# Mutating a nanobody against a putative HAD-superfamily hydrolase

The target is a putative hydrolase of the HAD superfamily from Nonomuraea.

Target sequence: MTWIVFDYGNVISADADLWPLIGHTGLEPERFHEAYWRRRLDYDRGDLDSWEYWSHTLDRDVDDDEVERLVELDIAAWSTPNEGTLAILRELQERGTSVGLLSNAPASTADGWDRLPWIAAIERRFYSGRLGMVKPDLEIFEHVAAELGTKDIVFIDDRADNVEGANRAGLTGVLFTGADQLREHLSLM

Starting nanobody, numbered sequentially along the chain: QVQLQESGGGLVMTGGSLRLSCAVSGRISSIPSMAWFRQAPGKEREFVSGMSWSGSFTYSADSVKDRFTISRDKTKNTVYLQMNSLKPEDTAVYYCAAGHPQGIKLFIRPGKYRYWGQGTQVTVSS

All structures and changes in binding described here are computed predictions, and none has been measured.

## Step 1: p.His100Arg

With p.His100Arg in CDR3, the modelled interface improves. The histidine packs against the target's Asp49, Trp51 and Val67 and hydrogen-bonds to Asp64. Arginine keeps the Trp51 contact and forms a salt bridge with Asp64, so a full positive charge probably suits this acidic patch.

Elsewhere, the binder's Pro32 gains packing on Trp51, and its Gln102 trades contact with Ser108 for hydrogen bonds to Ser50, while its Ser30 loses hydrogen bonds to Asp65 and Glu68. This design becomes the incumbent, the best so far.

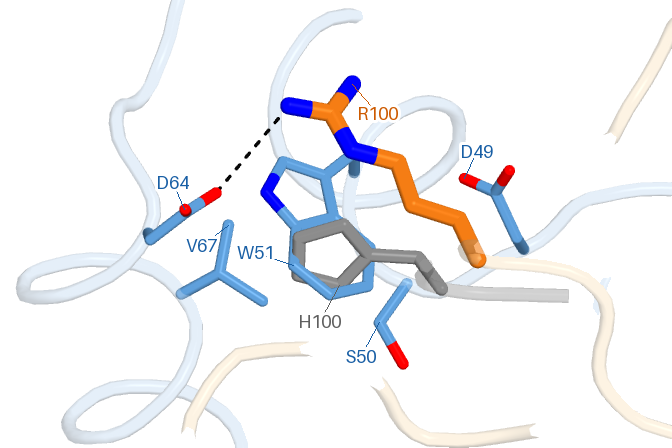
The p.His100Arg site, with the old side chain gray, the new one orange, and the target's Asp49, Ser50, Trp51, Asp64 and Val67 blue. Each close-up shows one of several predicted models, with close polar atoms joined by dashes; some don't hold up in repeat predictions, and the text doesn't count them.

## Step 2: p.Ser52Lys

The modelled interface deteriorates sharply with p.Ser52Lys in CDR2. The serine only grazes the target's Asp111, and although lysine might seem a natural partner for that carboxylate, the mutant has no reliably predicted binding arrangement. The long side chain may lack room. The incumbent stays.

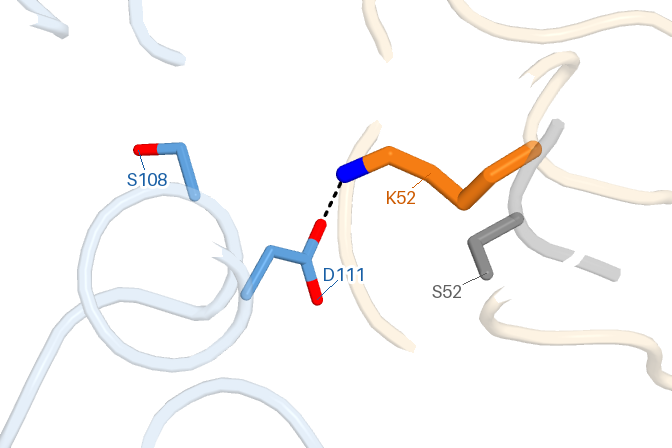
The p.Ser52Lys site with the target's Ser108 and Asp111.

## Step 3: p.Lys105Arg

In CDR3, p.Lys105Arg leaves the modelled interface about level. Both side chains form a salt bridge with the target's Asp47, rest against Arg45, Gly46 and Gly132, and bring a positive charge close to that of Arg45. Arginine adds a hydrogen bond to the Gly132 backbone without evident benefit, so Lys105 remains.

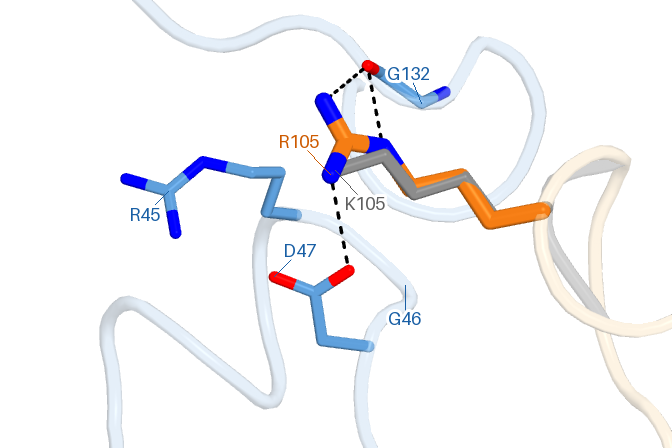
The p.Lys105Arg site with the target's Arg45, Gly46, Asp47 and Gly132.

## Step 4: p.Phe57Trp

After p.Phe57Trp in CDR2, the modelled interface deteriorates. Either aromatic side chain lies against the target's Arg130, so the contacts do not explain the loss. The larger indole may fit less comfortably, and the incumbent keeps Phe57.

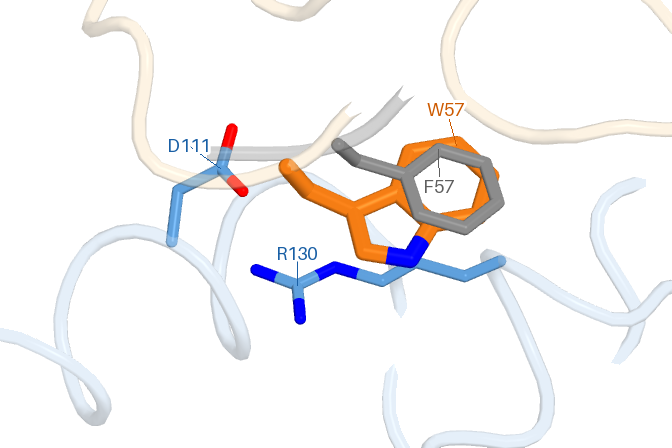
The p.Phe57Trp site with the target's Asp111 and Arg130.

## Step 5: p.Arg100Thr

The mutation p.Arg100Thr makes the modelled interface deteriorate. Threonine still packs on the target's Trp51 and adds a hydrogen bond to Asp49, but gives up the salt bridge to Asp64. The binder's Arg114 pairs with Asp64 instead, while its Lys105 loses contact with Gly46.

Since arginine outperforms both histidine and threonine, reach and charge at position 100 itself seem to matter. Arg100 is retained.

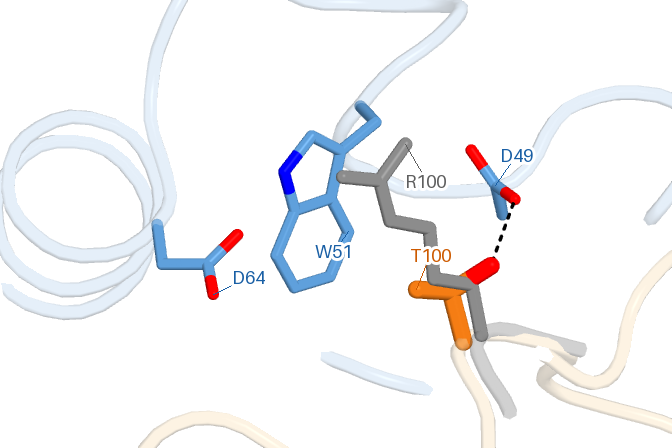
The p.Arg100Thr site with the target's Asp49, Trp51 and Asp64.

## Step 6: p.Gly103Arg

A large deterioration of the modelled interface follows p.Gly103Arg in CDR3. The glycine lightly brushes the target's Ala107, Gly129 and Arg130, whereas the mutant cannot be placed on the target with confidence. Arginine's bulk may be too much for this spot, and it is discarded.

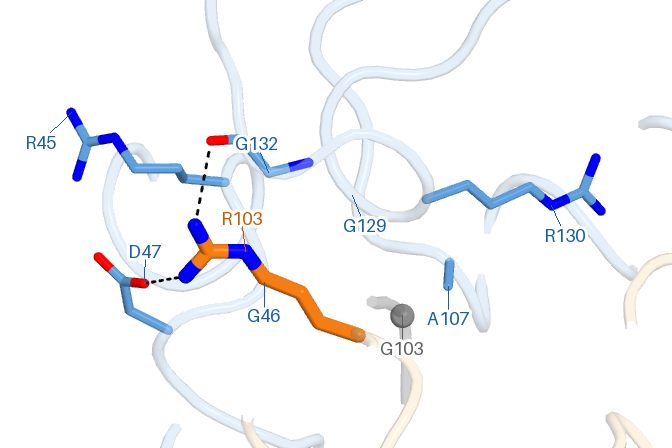
The p.Gly103Arg site with the target's Arg45 to Asp47, Ala107, Gly129, Arg130 and Gly132.

## Step 7: p.Gly103Tyr

With p.Gly103Tyr, the modelled interface deteriorates severely, and again no dependable complex emerges. Tyrosine is neutral, so charge cannot account for both results at this position. More likely, the loop needs glycine's small size or its backbone freedom. Gly103 stays.

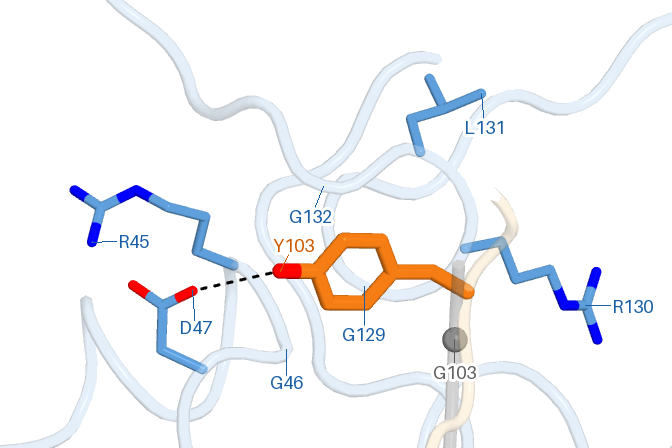
The p.Gly103Tyr site with the target's Arg45 to Asp47 and Gly129 to Gly132.

## Step 8: p.Pro32Glu

The modelled interface improves with p.Pro32Glu in CDR1. Proline's packing on the target's Trp51 gives way to a hydrogen bond between glutamate and Ser50. The binder's Arg100 gains packing on Asp49 and a hydrogen bond to the Asp64 backbone, and its Ser29 bonds to Glu68. Meanwhile, the binder's Gln102 loses its hydrogen bonds to Ser50, and its Ser56 loses one to Asp111.

An added negative charge is an unexpected fit for such an acidic surface. The benefit may come from the Ser50 bond or from neighbouring residues settling once proline's constraint is removed. The new incumbent carries both Glu32 and Arg100.

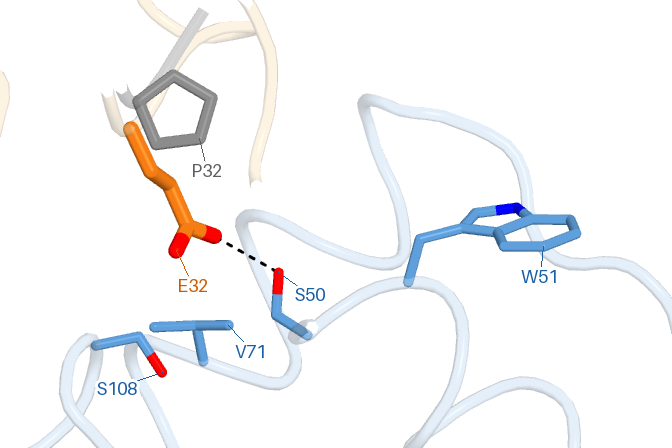
The p.Pro32Glu site with the target's Ser50, Trp51, Val71 and Ser108.

## Step 9: p.Lys112Arg

Little changes in the modelled interface with p.Lys112Arg in CDR3. Both residues form a salt bridge with the target's Glu52, suggesting that either cation serves. The binder's Ser30 also gains a hydrogen bond to Asp64, but the incumbent stands.

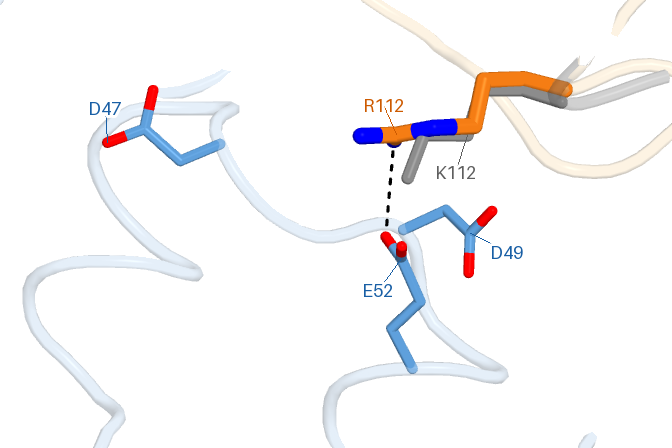
The p.Lys112Arg site with the target's Asp47, Asp49 and Glu52.

## Step 10: p.Ser29Leu

The modelled interface holds steady under p.Ser29Leu in CDR1. A hydrogen bond to the target's Glu68 is exchanged for packing against the same residue. Either the two contacts are comparable or neither contributes much. Ser29 remains.

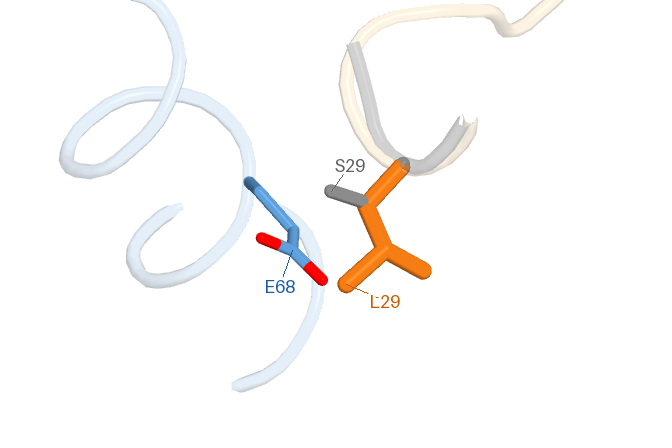
The p.Ser29Leu site with the target's Glu68.

## Step 11: p.Arg27Lys

Also in CDR1, p.Arg27Lys has little effect on the modelled interface. Arginine forms salt bridges with the target's Asp65 and Glu68, while lysine keeps only the one to Asp65, and the binder's Ser29 adds packing on Glu68. The second bridge appears dispensable, though the incumbent retains Arg27.

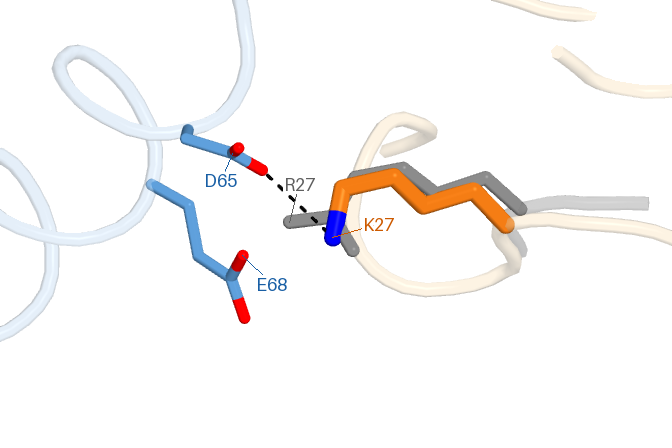
The p.Arg27Lys site with the target's Asp65 and Glu68.

## Step 12: p.Ser30Asn

With p.Ser30Asn in CDR1, the modelled interface is essentially unchanged. Both small polar side chains rest against the target's Asp64, and asparagine's amide finds no new partner. The mutation is not kept.

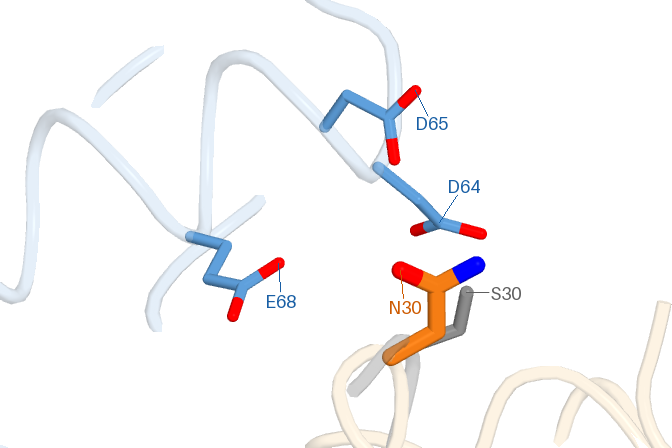
The p.Ser30Asn site with the target's Asp64, Asp65 and Glu68.

## Step 13: p.Lys105Arg

Repeated with Glu32 now present, p.Lys105Arg neither improves nor worsens the modelled interface appreciably. Arginine preserves the salt bridge to the target's Asp47 and the packing on Gly46 and Gly132, adding contact with Arg45 and a hydrogen bond to the Gly132 backbone. Both residues face Arg45's like charge and seem interchangeable. Lys105 stays.

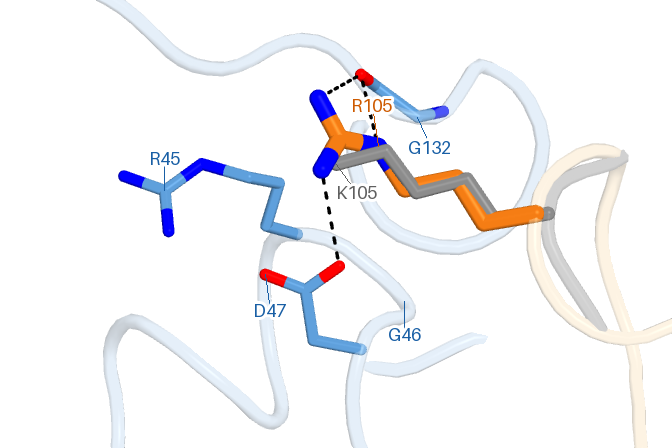
The p.Lys105Arg site with the target's Arg45, Gly46, Asp47 and Gly132.

## Step 14: p.Tyr115Asn

In CDR3, p.Tyr115Asn leaves the modelled interface much as it was. Tyrosine hydrogen-bonds to the target's Asp64, whereas the shorter asparagine makes no lasting contact. That bond may add little because the binder's Arg100 already engages Asp64. The incumbent keeps Tyr115.

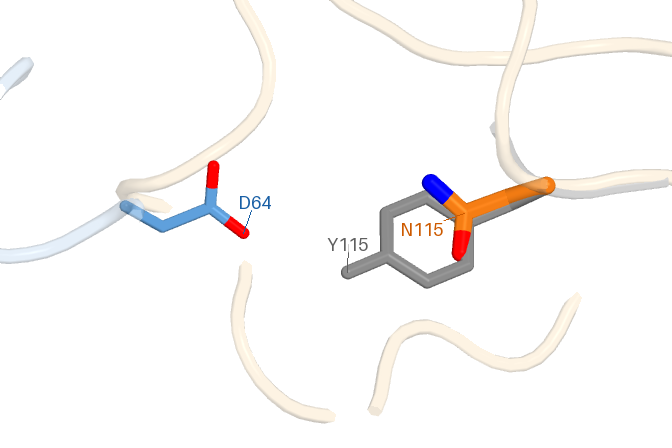
The p.Tyr115Asn site with the target's Asp64.

## Step 15: p.Phe57Tyr

No clear change in the modelled interface follows p.Phe57Tyr. Tyrosine maintains the packing on the target's Arg130 and adds a hydrogen bond to its backbone. The binder's Ser30 and Ser56 also gain bonds, to Asp64 and Arg130 respectively. Given the tryptophan result, a single aromatic ring seems to suit this position, with or without a hydroxyl. Phe57 remains.

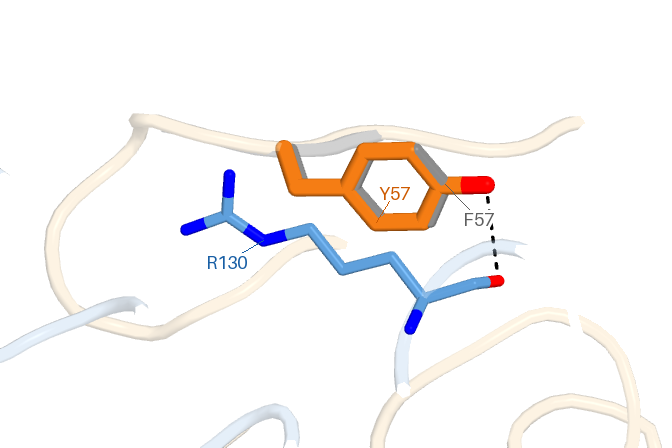
The p.Phe57Tyr site with the target's Arg130.

## Step 16: p.Leu106Val

With p.Leu106Val in CDR3, the modelled interface deteriorates markedly. Leucine lies along the target's loop of Gly46, Asp47, Leu48 and Asp49, but the shorter, β-branched valine hardly reaches even Gly46.

Hydrogen bonds shift too. The binder's Arg100 loses its bond to the Asp64 backbone and its Gln102 loses Asp111, while its Ser29 switches from Glu68 to Asp65 and its Ser56 gains Asp111 and Arg130. Leucine probably anchors CDR3 through close packing, and it is retained.

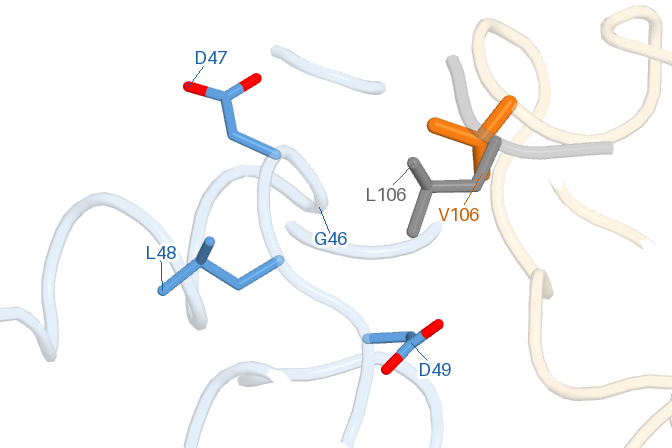
The p.Leu106Val site with the target's Gly46, Asp47, Leu48 and Asp49.

## Step 17: p.Ser54Gln

The modelled interface stays about the same with p.Ser54Gln in CDR2. Glutamine packs against the target's Asp111, which serine only skims. The binder's Ser56 adds hydrogen bonds to Asp111 and Arg130, and its Ser30 adds one to Asp64. Such polar contacts may merely replace bonds to water, and the incumbent stands.

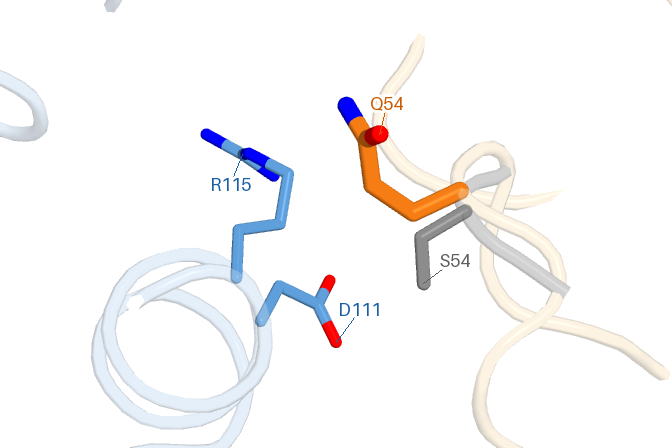
The p.Ser54Gln site with the target's Asp111 and Arg115.

## Step 18: p.Ser29Phe

The mutation p.Ser29Phe makes little difference to the modelled interface. Serine's hydrogen bond to the target's Glu68 disappears, and the ring makes only glancing contact there. As serine, leucine and phenylalanine fare alike, position 29 probably contributes little. Ser29 is kept.

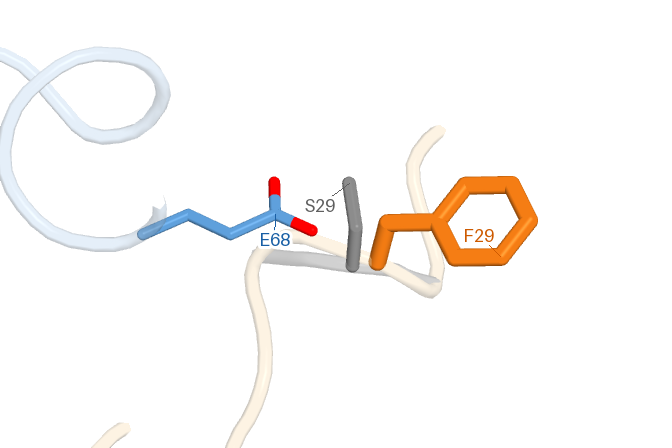
The p.Ser29Phe site with the target's Glu68.

## The final design

The best design carries p.His100Arg and p.Pro32Glu. Its modelled interface is greatly improved over the start and is predicted with confidence.

Final sequence: QVQLQESGGGLVMTGGSLRLSCAVSGRISSIESMAWFRQAPGKEREFVSGMSWSGSFTYSADSVKDRFTISRDKTKNTVYLQMNSLKPEDTAVYYCAAGRPQGIKLFIRPGKYRYWGQGTQVTVSS

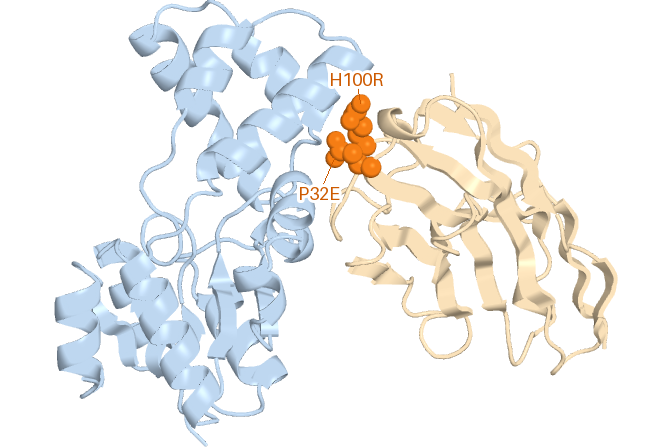
The whole final complex, with the target pale blue, the binder pale orange and the side chains that differ from the start as orange spheres.

## What this target wants from a binder

The predictions favor an interface carried mainly by CDR3. Binder position 100 does best with a long cation, arginine, which pairs with the target's Asp64 and packs on Asp49, Trp51 and Val67. Position 106 favors leucine, long enough to lie along the target's Gly46 to Asp49 loop, and position 103 favors glycine. Between them, the binder's Ile104 makes a backbone-to-backbone hydrogen bond with Arg130, and nearby Gln102 bonds to Asp111, though neither was varied.

Outside CDR3, the predictions favor glutamate over proline at binder position 32, beside the target's Ser50, and phenylalanine or tyrosine at 57, against Arg130. Lysine and arginine serve equally at binder positions 27, 105 and 112, facing the target's Asp65, Asp47 and Glu52 respectively. Positions 29, 30, 54 and 115 tolerate the substitutions tried.

The changes predicted to weaken binding are bulky residues at 103, lysine at 52, tryptophan at 57, threonine at 100 and valine at 106. An extra hydrogen bond often brings no predicted gain, and even a complementary charge appears useful only where its side chain fits.